The target is an NTR domain-containing protein from Panagrolaimus.

Target sequence: MSDDQDRDIRIYCTADWIAEVKIIQVLPIDMLYEHEINYTKVYKMPSQFNETFPTTIYSHQQSSACGLKIPENTEDLLVGFINDNTGFSGPPGTMSIDACTYFYQEFKQKLKNGLFVNCTNYDKEQ

Starting minibinder sequence: MRIKSPEELMELYLKNRELFEETIDEDGNYVFTYRSKYYVYIAVFEKKGDELVLLAFARVIREP

Predicted complex (target, then binder):
Amino acid sequence: MSDDQDRDIRIYCTADWIAEVKIIQVLPIDMLYEHEINYTKVYKMPSQFNETFPTTIYSHQQSSACGLKIPENTEDLLVGFINDNTGFSGPPGTMSIDACTYFYQEFKQKLKNGLFVNCTNYDKEQ
Amino acid sequence: MRIKSPEELMELYLKNRELFEETIDEDGNYVFTYRSKYYVYIAVFEKKGDELVLLAFARVIREP
Repeated sequence: MSDDQDRDIRIYCTADWIAEVKIIQVLPIDMLYEHEINYTKVYKMPSQFNETFPTTIYSHQQSSACGLKIPENTEDLLVGFINDNTGFSGPPGTMSIDACTYFYQEFKQKLKNGLFVNCTNYDKEQ
Repeated sequence: MRIKSPEELMELYLKNRELFEETIDEDGNYVFTYRSKYYVYIAVFEKKGDELVLLAFARVIREP
């Protein structure tokens, strides 16, 4: 019970964004996959986007870099990061996802039920 | 401290090799992995002759 709660808090607080999306199109570009998306529900999004949320999500093609390809027409909860200035996971300021961030179906249900999370002390390494 | 680039990660590696996991993936690429408290940092290099060429750099949420 407490381990499950700590896991959910860690995921929520470490992720830059959390949303339910539908994958519209997936294209390989350089060493990445570019996913075009539609949002069905946004749970967490950086304030810098305000009212204009990104419509693309990047991932690595290399499995050893936690790469993944989400099939077109997939609808699911995704958790991810905002790319920094290096550009190695995608253009700076864009959204990224990976295959190594795991969460249970219970996490999704808790989000739908209004999961409250105070992240004040959890993002100390960011 | 958040690591922001593959260069920073490899600088840390050169001074703290024991903190890294070094593996070879299925394609023969060299994979360097560093686990911080909240993140796992991964650099993937292709060996070209005597040099390593960066293929990917990733930061992922560390599983509890």

All structures here are computed, and every verdict on binding comes from a predicted score for the interface rather than a measurement.

## Mutant 1

Problem: Binder loop residue Tyr38 rests against target Tyr122. What does Y38I do?

Solution: The predicted effect is positive, and this mutant becomes the incumbent, the design to beat. Ile38 keeps that contact, adds target Thr14 and Glu125, and hydrogen-bonds to Glu125 through its backbone. Binder Lys37 gains a salt bridge to target Asp123. The compact, branched side chain may seat the loop better.

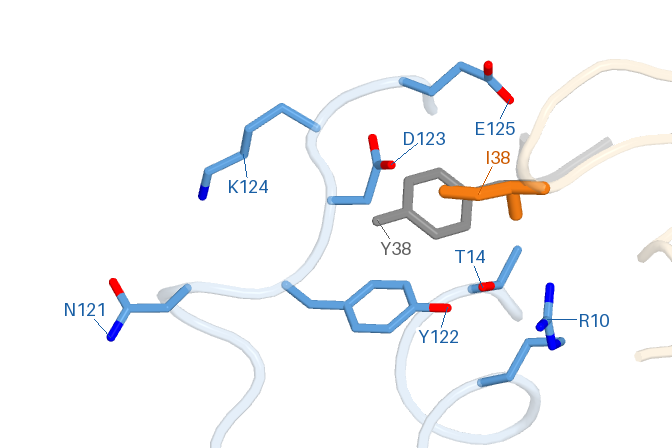
Y38I is shown near target Thr14, Tyr122 and Glu125, with the old side chain gray, the new one orange and target residues blue. Here and below, any dashes link polar atoms that lie close in one sampled model; the text counts only contacts that most of the models share.

## Mutant 2

Problem: Binder Glu26, in a loop, has no stable contact, while strand residue Leu54 touches target Phe88. How does E26T+L54A fare?

Solution: The score is about level, so the incumbent stays. Thr26 makes no lasting contact and Ala54 still reaches Phe88, suggesting that a small side chain suffices there.

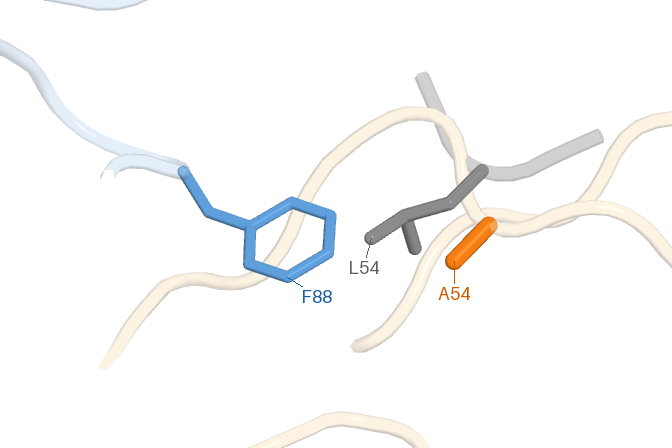
L54A is shown beside target Phe88.

## Mutant 3

Problem: On the binder's strands, Asp25 hydrogen-bonds to target Ser64, and Ile42 grazes target Ser64, Ala65 and Cys66. What follows from D25L+I42R?

Solution: This mutant is far less likely to bind, by the model, and cannot be placed reliably on the target. Leucine's side chain cannot hydrogen-bond and arginine may crowd the site, but either change could be responsible.

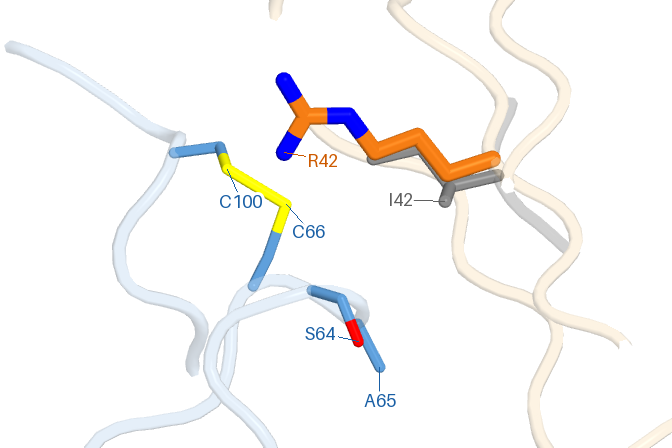
I42R is shown with target Ser64, Ala65, Cys66 and Cys100.

## Mutant 4

Problem: Binder strand residue Tyr41 only brushes target Glu125. Does Y41H matter?

Solution: Predicted binding hardly moves. His41 has no persistent contact, and binder Tyr39 leaves target Phe81. Position 41 appears peripheral.

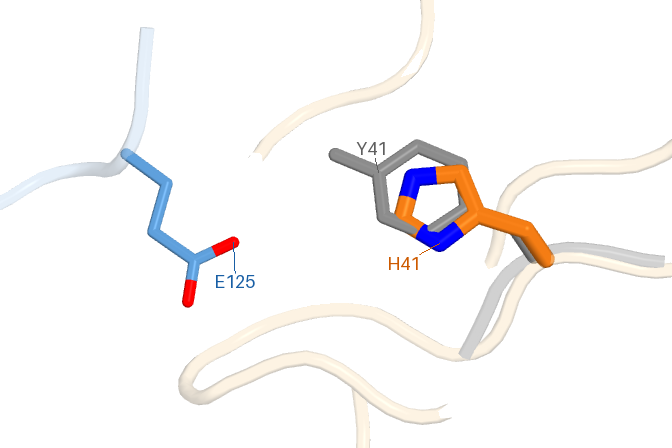
Y41H is shown near target Glu125.

## Mutant 5

Problem: The binder's terminal Met1 skims target Glu125 and Gln126, and its strand residue Leu55 skims target Met31 and Gln62. What comes of M1H+L55K?

Solution: The predicted effect is neutral. His1 makes no firm contact, while Lys55 lies against Met31 and hydrogen-bonds to Gln62. The salt bridge from binder Lys37 to target Asp123 disappears, so gains and losses may cancel.

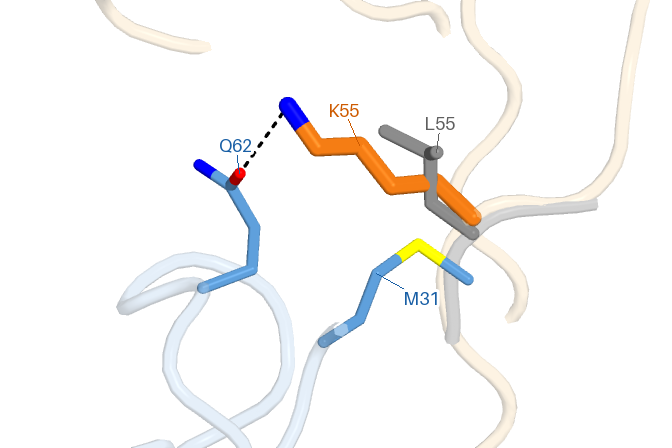
L55K is shown with target Met31 and Gln62.

## Mutant 6

Problem: Binder Ile38 touches target Thr14, Tyr122 and Glu125, with a backbone hydrogen bond to the last. How does its isomer compare in I38L?

Solution: Leucine is inferior by the score. It touches the same residues but loses the hydrogen bond. Isoleucine branches closer to the backbone, which may favor a more suitable loop shape.

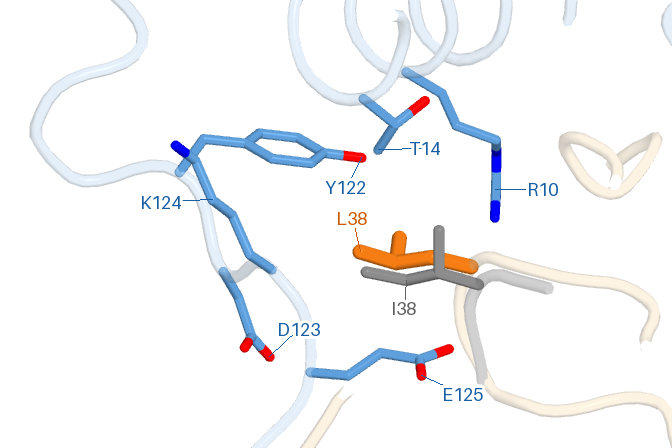
I38L is shown with target Thr14, Tyr122 and Glu125.

## Mutant 7

Problem: Binder loop residue Ser36 hydrogen-bonds to target Glu125. What happens with S36D?

Solution: The change is expected to reduce affinity. Asp36 holds no contact, binder Lys37 loses its salt bridge, and binder Tyr39 parts from Glu125. Replacing a hydroxyl donor with a negative charge probably repels the target's acidic tail.

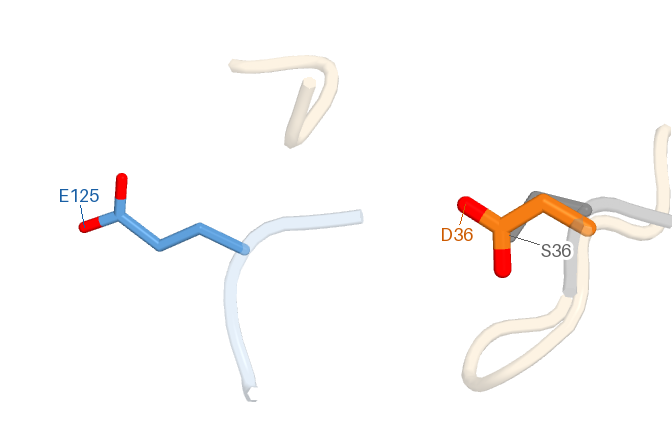
S36D is shown near target Glu125.

## Mutant 8

Problem: Binder Asp25 both rests on and hydrogen-bonds to target Ser64. What does D25S do?

Solution: The predicted effect is strongly negative, with no dependable bound arrangement. Serine is polar but shorter and uncharged, so the site probably needs aspartate's reach or carboxylate. Losing Asp25 could also account for mutant 3.

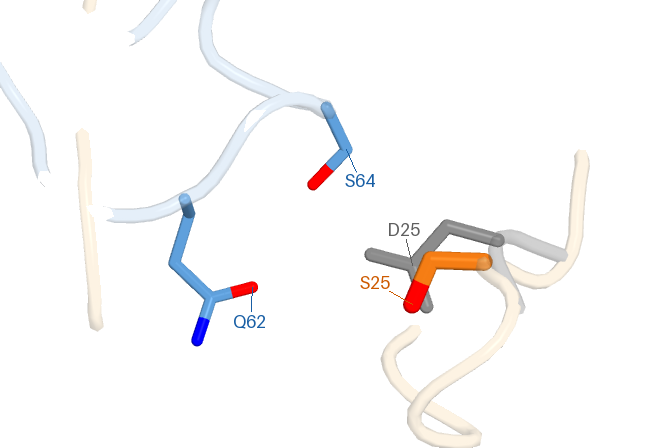
D25S is shown with target Gln62 and Ser64.

## Mutant 9

Problem: Binder loop residue Glu26 has no regular partner on the target. How does a hydrophobic replacement, E26L, fare?

Solution: The model finds it about as likely to bind. Leu26 finds no partner either, though binder Ala56 slips off target His60. Position 26 seems to lie outside the interface.

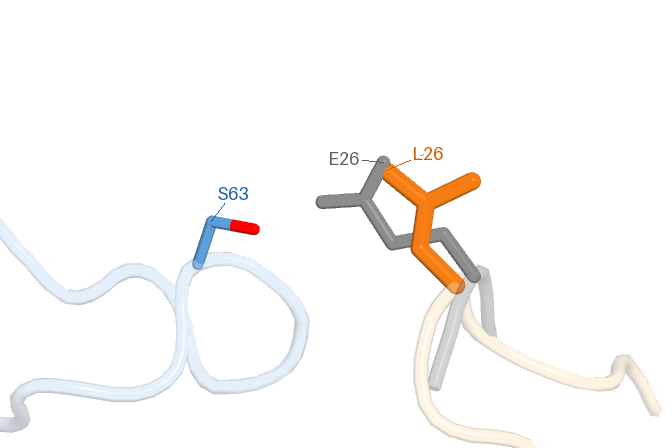
E26L is shown near target Ser63.

## Mutant 10

Problem: In the binder's loops, Lys37 forms a salt bridge with target Asp123, and Glu63 has no stable contact. What results from K37R+E63V?

Solution: This mutant is far superior by the score and becomes the incumbent. Arg37 keeps the bridge, hydrogen-bonds to the Asp123 backbone, and uses its own backbone to bond to target Arg10 and Glu125. Val63 settles on Arg7 and Ile11 of the target's helix, and binder Pro64 gains a backbone bond to Arg7.

Arginine offers more hydrogen-bond donors, while valine suits the nonpolar Ile11 and the hydrocarbon stem of Arg7. Either or both could explain the gain.

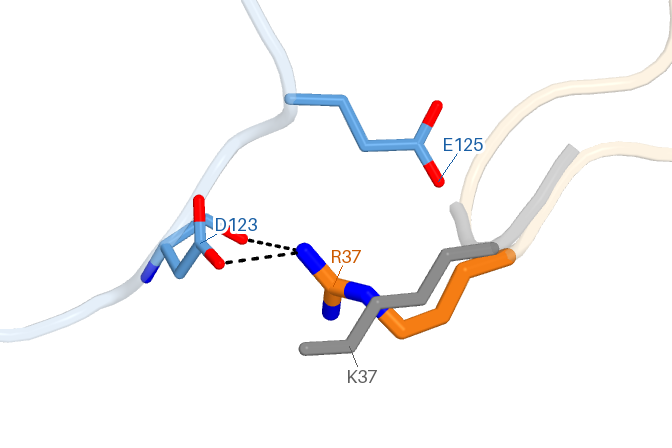
K37R is shown with target Asp123 and Glu125.

## Mutant 11

Problem: Binder Ile38 now touches target Arg10, Lys124 and Glu125, while strand residue Arg59 grazes target Phe81. What about I38N+R59M?

Solution: Predicted affinity is essentially unchanged. Asn38 trades isoleucine's contacts for a hydrogen bond to target Asp123, and binder Arg37 loses its salt bridge. Met59 lies against Phe81, and binder Arg2 engages target Asp16 and Phe81. These additions may offset a loss at position 38.

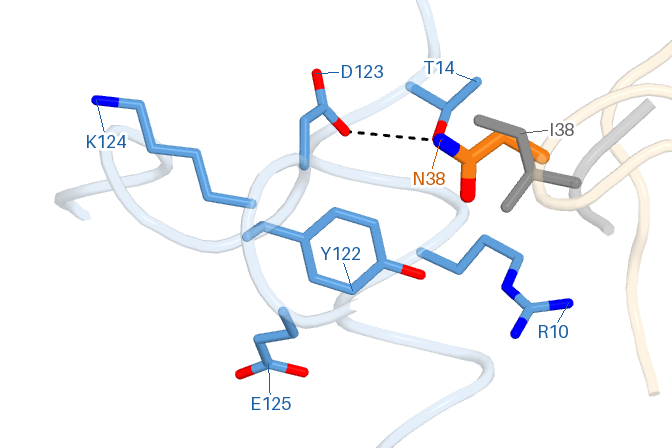
I38N is shown with target Arg10, Asp123, Lys124 and Glu125.

## Mutant 12

Problem: Near the binder's N-terminus, Arg2 lightly touches target Asp84, Glu125 and Gln126. Does R2K make a difference?

Solution: The score shows no real difference. Lys2 forms no lasting contact, so neither long, positive side chain seems to exploit the nearby acids.

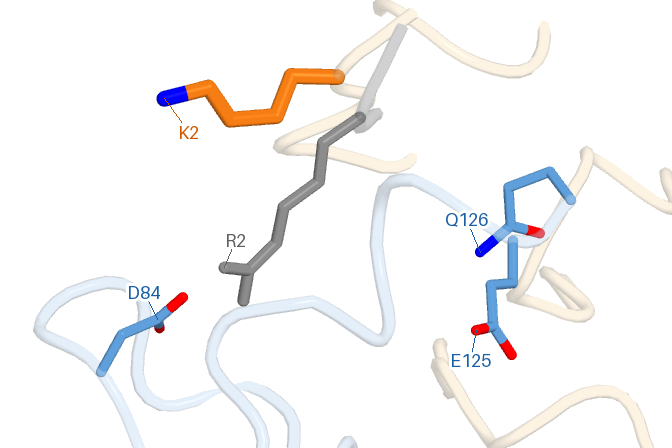
R2K is shown with target Asp84, Glu125 and Gln126.

## Mutant 13

Problem: Binder Ile38 lies against target Arg10, Lys124 and Glu125. Binder strand residue Ile61 nestles among target Arg10, Thr14, Ala15, Phe81 and Thr101. How does I38N+I61L compare?

Solution: The pair is less likely to bind, by the model. Asn38 bonds to the backbone of target Asp123 and Gln126. Leu61 gains target Ile11 but loses Arg10 and Ala15. Leucine may fit this pocket less well, although neither change is tested alone.

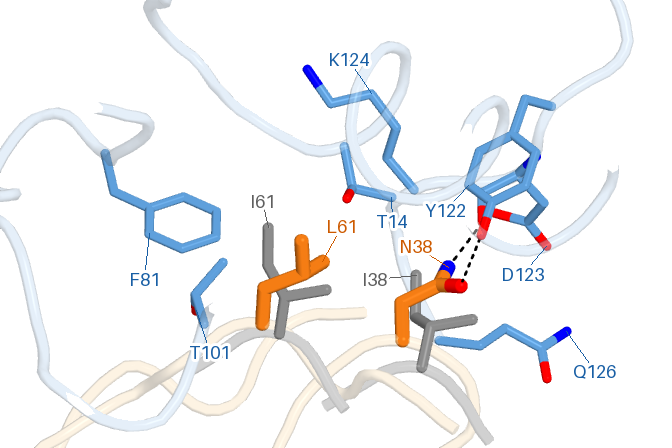
I61L and I38N are shown with target Thr14, Phe81, Thr101, Asp123 and Gln126.

## Mutant 14

Problem: Binder strand residue Ile42 now sits against target Ala65. What is the effect of I42T?

Solution: A reduction in affinity is expected. Thr42 only brushes target Ser64 and Ala65. Being smaller and more polar, it probably covers alanine's methyl group less well.

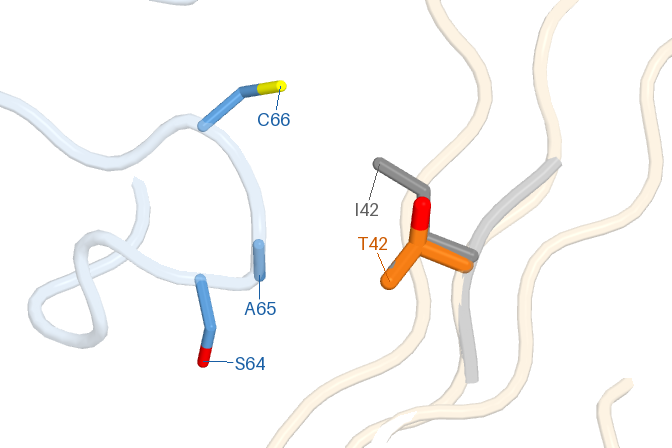
I42T is shown with target Ser64, Ala65 and Cys66.

## Mutant 15

Problem: Binder Val63 leans on target Arg7 and Ile11. What does the larger side chain of V63L bring?

Solution: The two designs score about equally, and valine stays. Leu63 also reaches target Thr101, but binder Pro64 loses its backbone bond to Arg7. Either aliphatic residue seems to suit this patch.

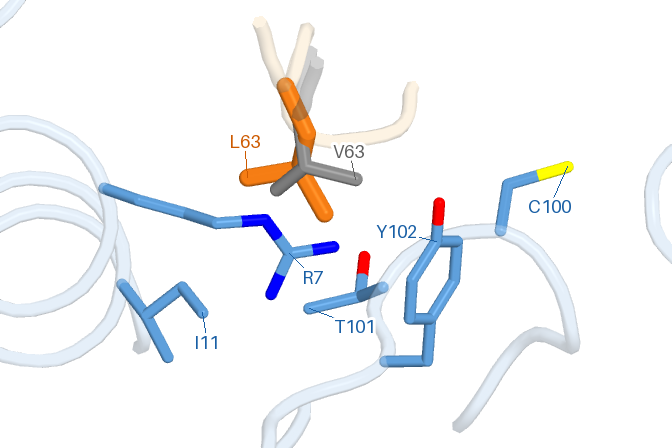
V63L is shown with target Arg7, Ile11 and Thr101.

## Mutant 16

Problem: Binder Arg2 makes only glancing contact with target Asp84, Glu125 and Gln126. How does R2Q fare?

Solution: The change is expected to enhance affinity and joins the incumbent. Gln2 hydrogen-bonds to the Glu125 backbone, rests on Gln126 and pairs with it backbone to backbone. A shorter, neutral amide may fit the target's tail better than arginine or lysine.

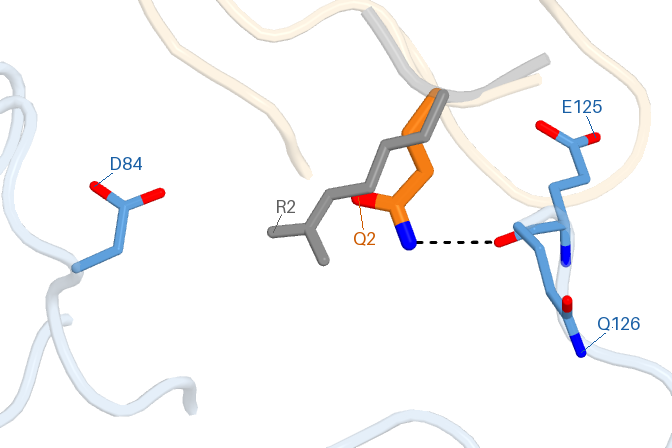
R2Q is shown with target Asp84, Glu125 and Gln126.

## Mutant 17

Problem: Binder Leu14, in the helix, has no stable target contact, whereas binder Arg37 bonds to target Asp123 and Glu125. What follows from L14K+R37K?

Solution: The mutant is far inferior by the score, and its position on the target is uncertain. Lysine at 14 might disturb the binder's own fold, or lysine at 37 might loosen the hold on the tail. This pair alone cannot say which.

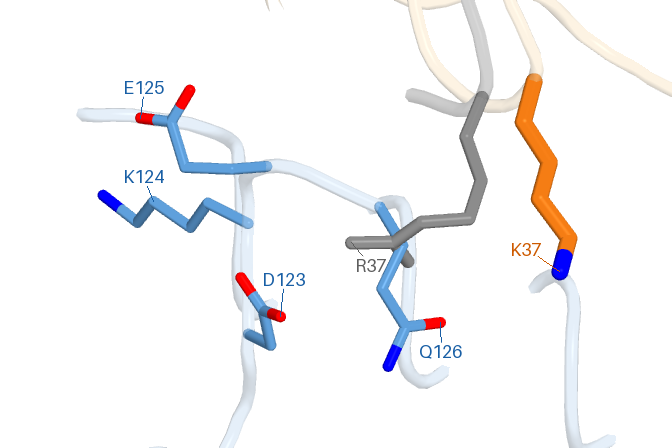
R37K is shown with target Asp123, Lys124, Glu125 and Gln126.

## Mutant 18

Problem: Binder Arg37 has a salt bridge to target Asp123 and a backbone bond to target Glu125. What does R37K do by itself?

Solution: The predicted effect is negligible, and arginine stays. Lys37 merely grazes target Arg10, and binder Gln2 loses contacts with target Gln126, so the contacts do not explain the tie. The result implicates L14K in mutant 17, alone or in combination, and hints that E63V matters more in mutant 10.

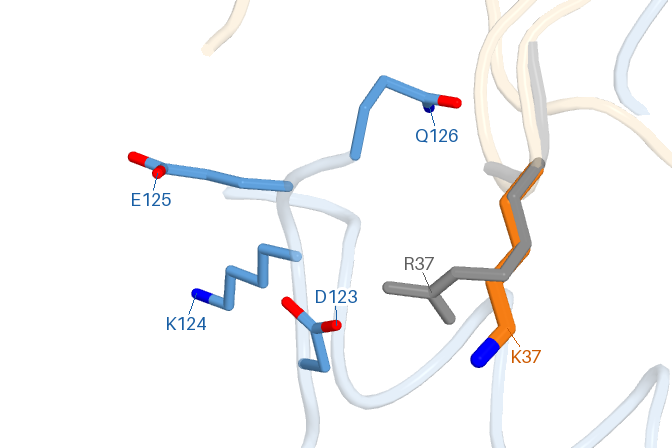
R37K is shown on its own, near target Asp123, Lys124, Glu125 and Gln126.

## Mutant 19

Problem: Binder Leu54 touches target Phe88. What does an aromatic ring do here, in L54F?

Solution: By the model, binding is about as likely as before. Phe54 still meets Phe88, while binder Gln2, Ile42 and Ala56 lose some packing. With alanine also tolerated, size seems unimportant here.

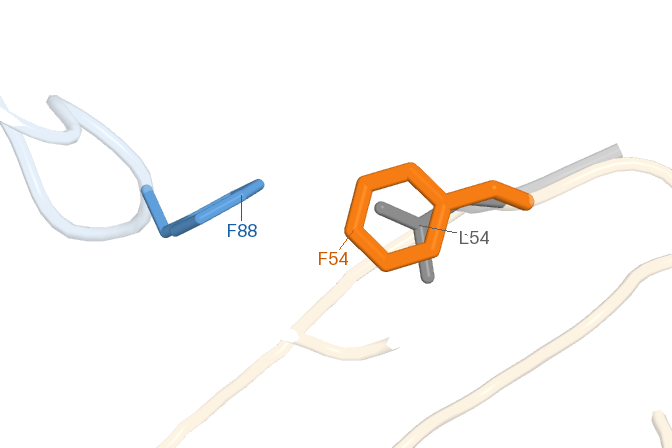
L54F is shown beside target Phe88.

## What the predictions favor

The best design is mutant 16, carrying R2Q+K37R+Y38I+E63V. It is far superior to the start by the score, with a confidently predicted interface.

Final sequence: MQIKSPEELMELYLKNRELFEETIDEDGNYVFTYRSRIYVYIAVFEKKGDELVLLAFARVIRVP

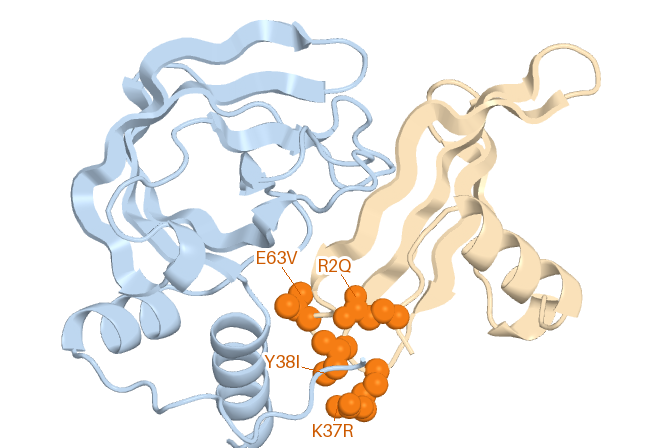
The final complex is shown with the target pale blue, the binder pale orange and the side chains that differ from the start as orange spheres.

At the target's Ser64 and Ala65, the predictions favor binder Asp25 as a hydrogen-bond partner and Ile42 as a nonpolar cover. Along the target's helix, they favor valine or leucine at binder position 63 and, less certainly, isoleucine at 61, which also reaches target Phe81. At the target's acidic tail, they favor a neutral amide at binder position 2, a hydroxyl at 36 and isoleucine at 38, with arginine or lysine at 37.

Binder Phe57 and Val60 also line the interface, against target His60, Phe88, Cys66 and Asp98, but remain untested. Binder positions 26, 41 and 54 appear tolerant.

The predictions argue against replacing binder Asp25, putting an acid at 36, using leucine or tyrosine at 38, or placing threonine at 42. A charge at binder position 14 is probably also best avoided, even though that residue has no steady contact with the target.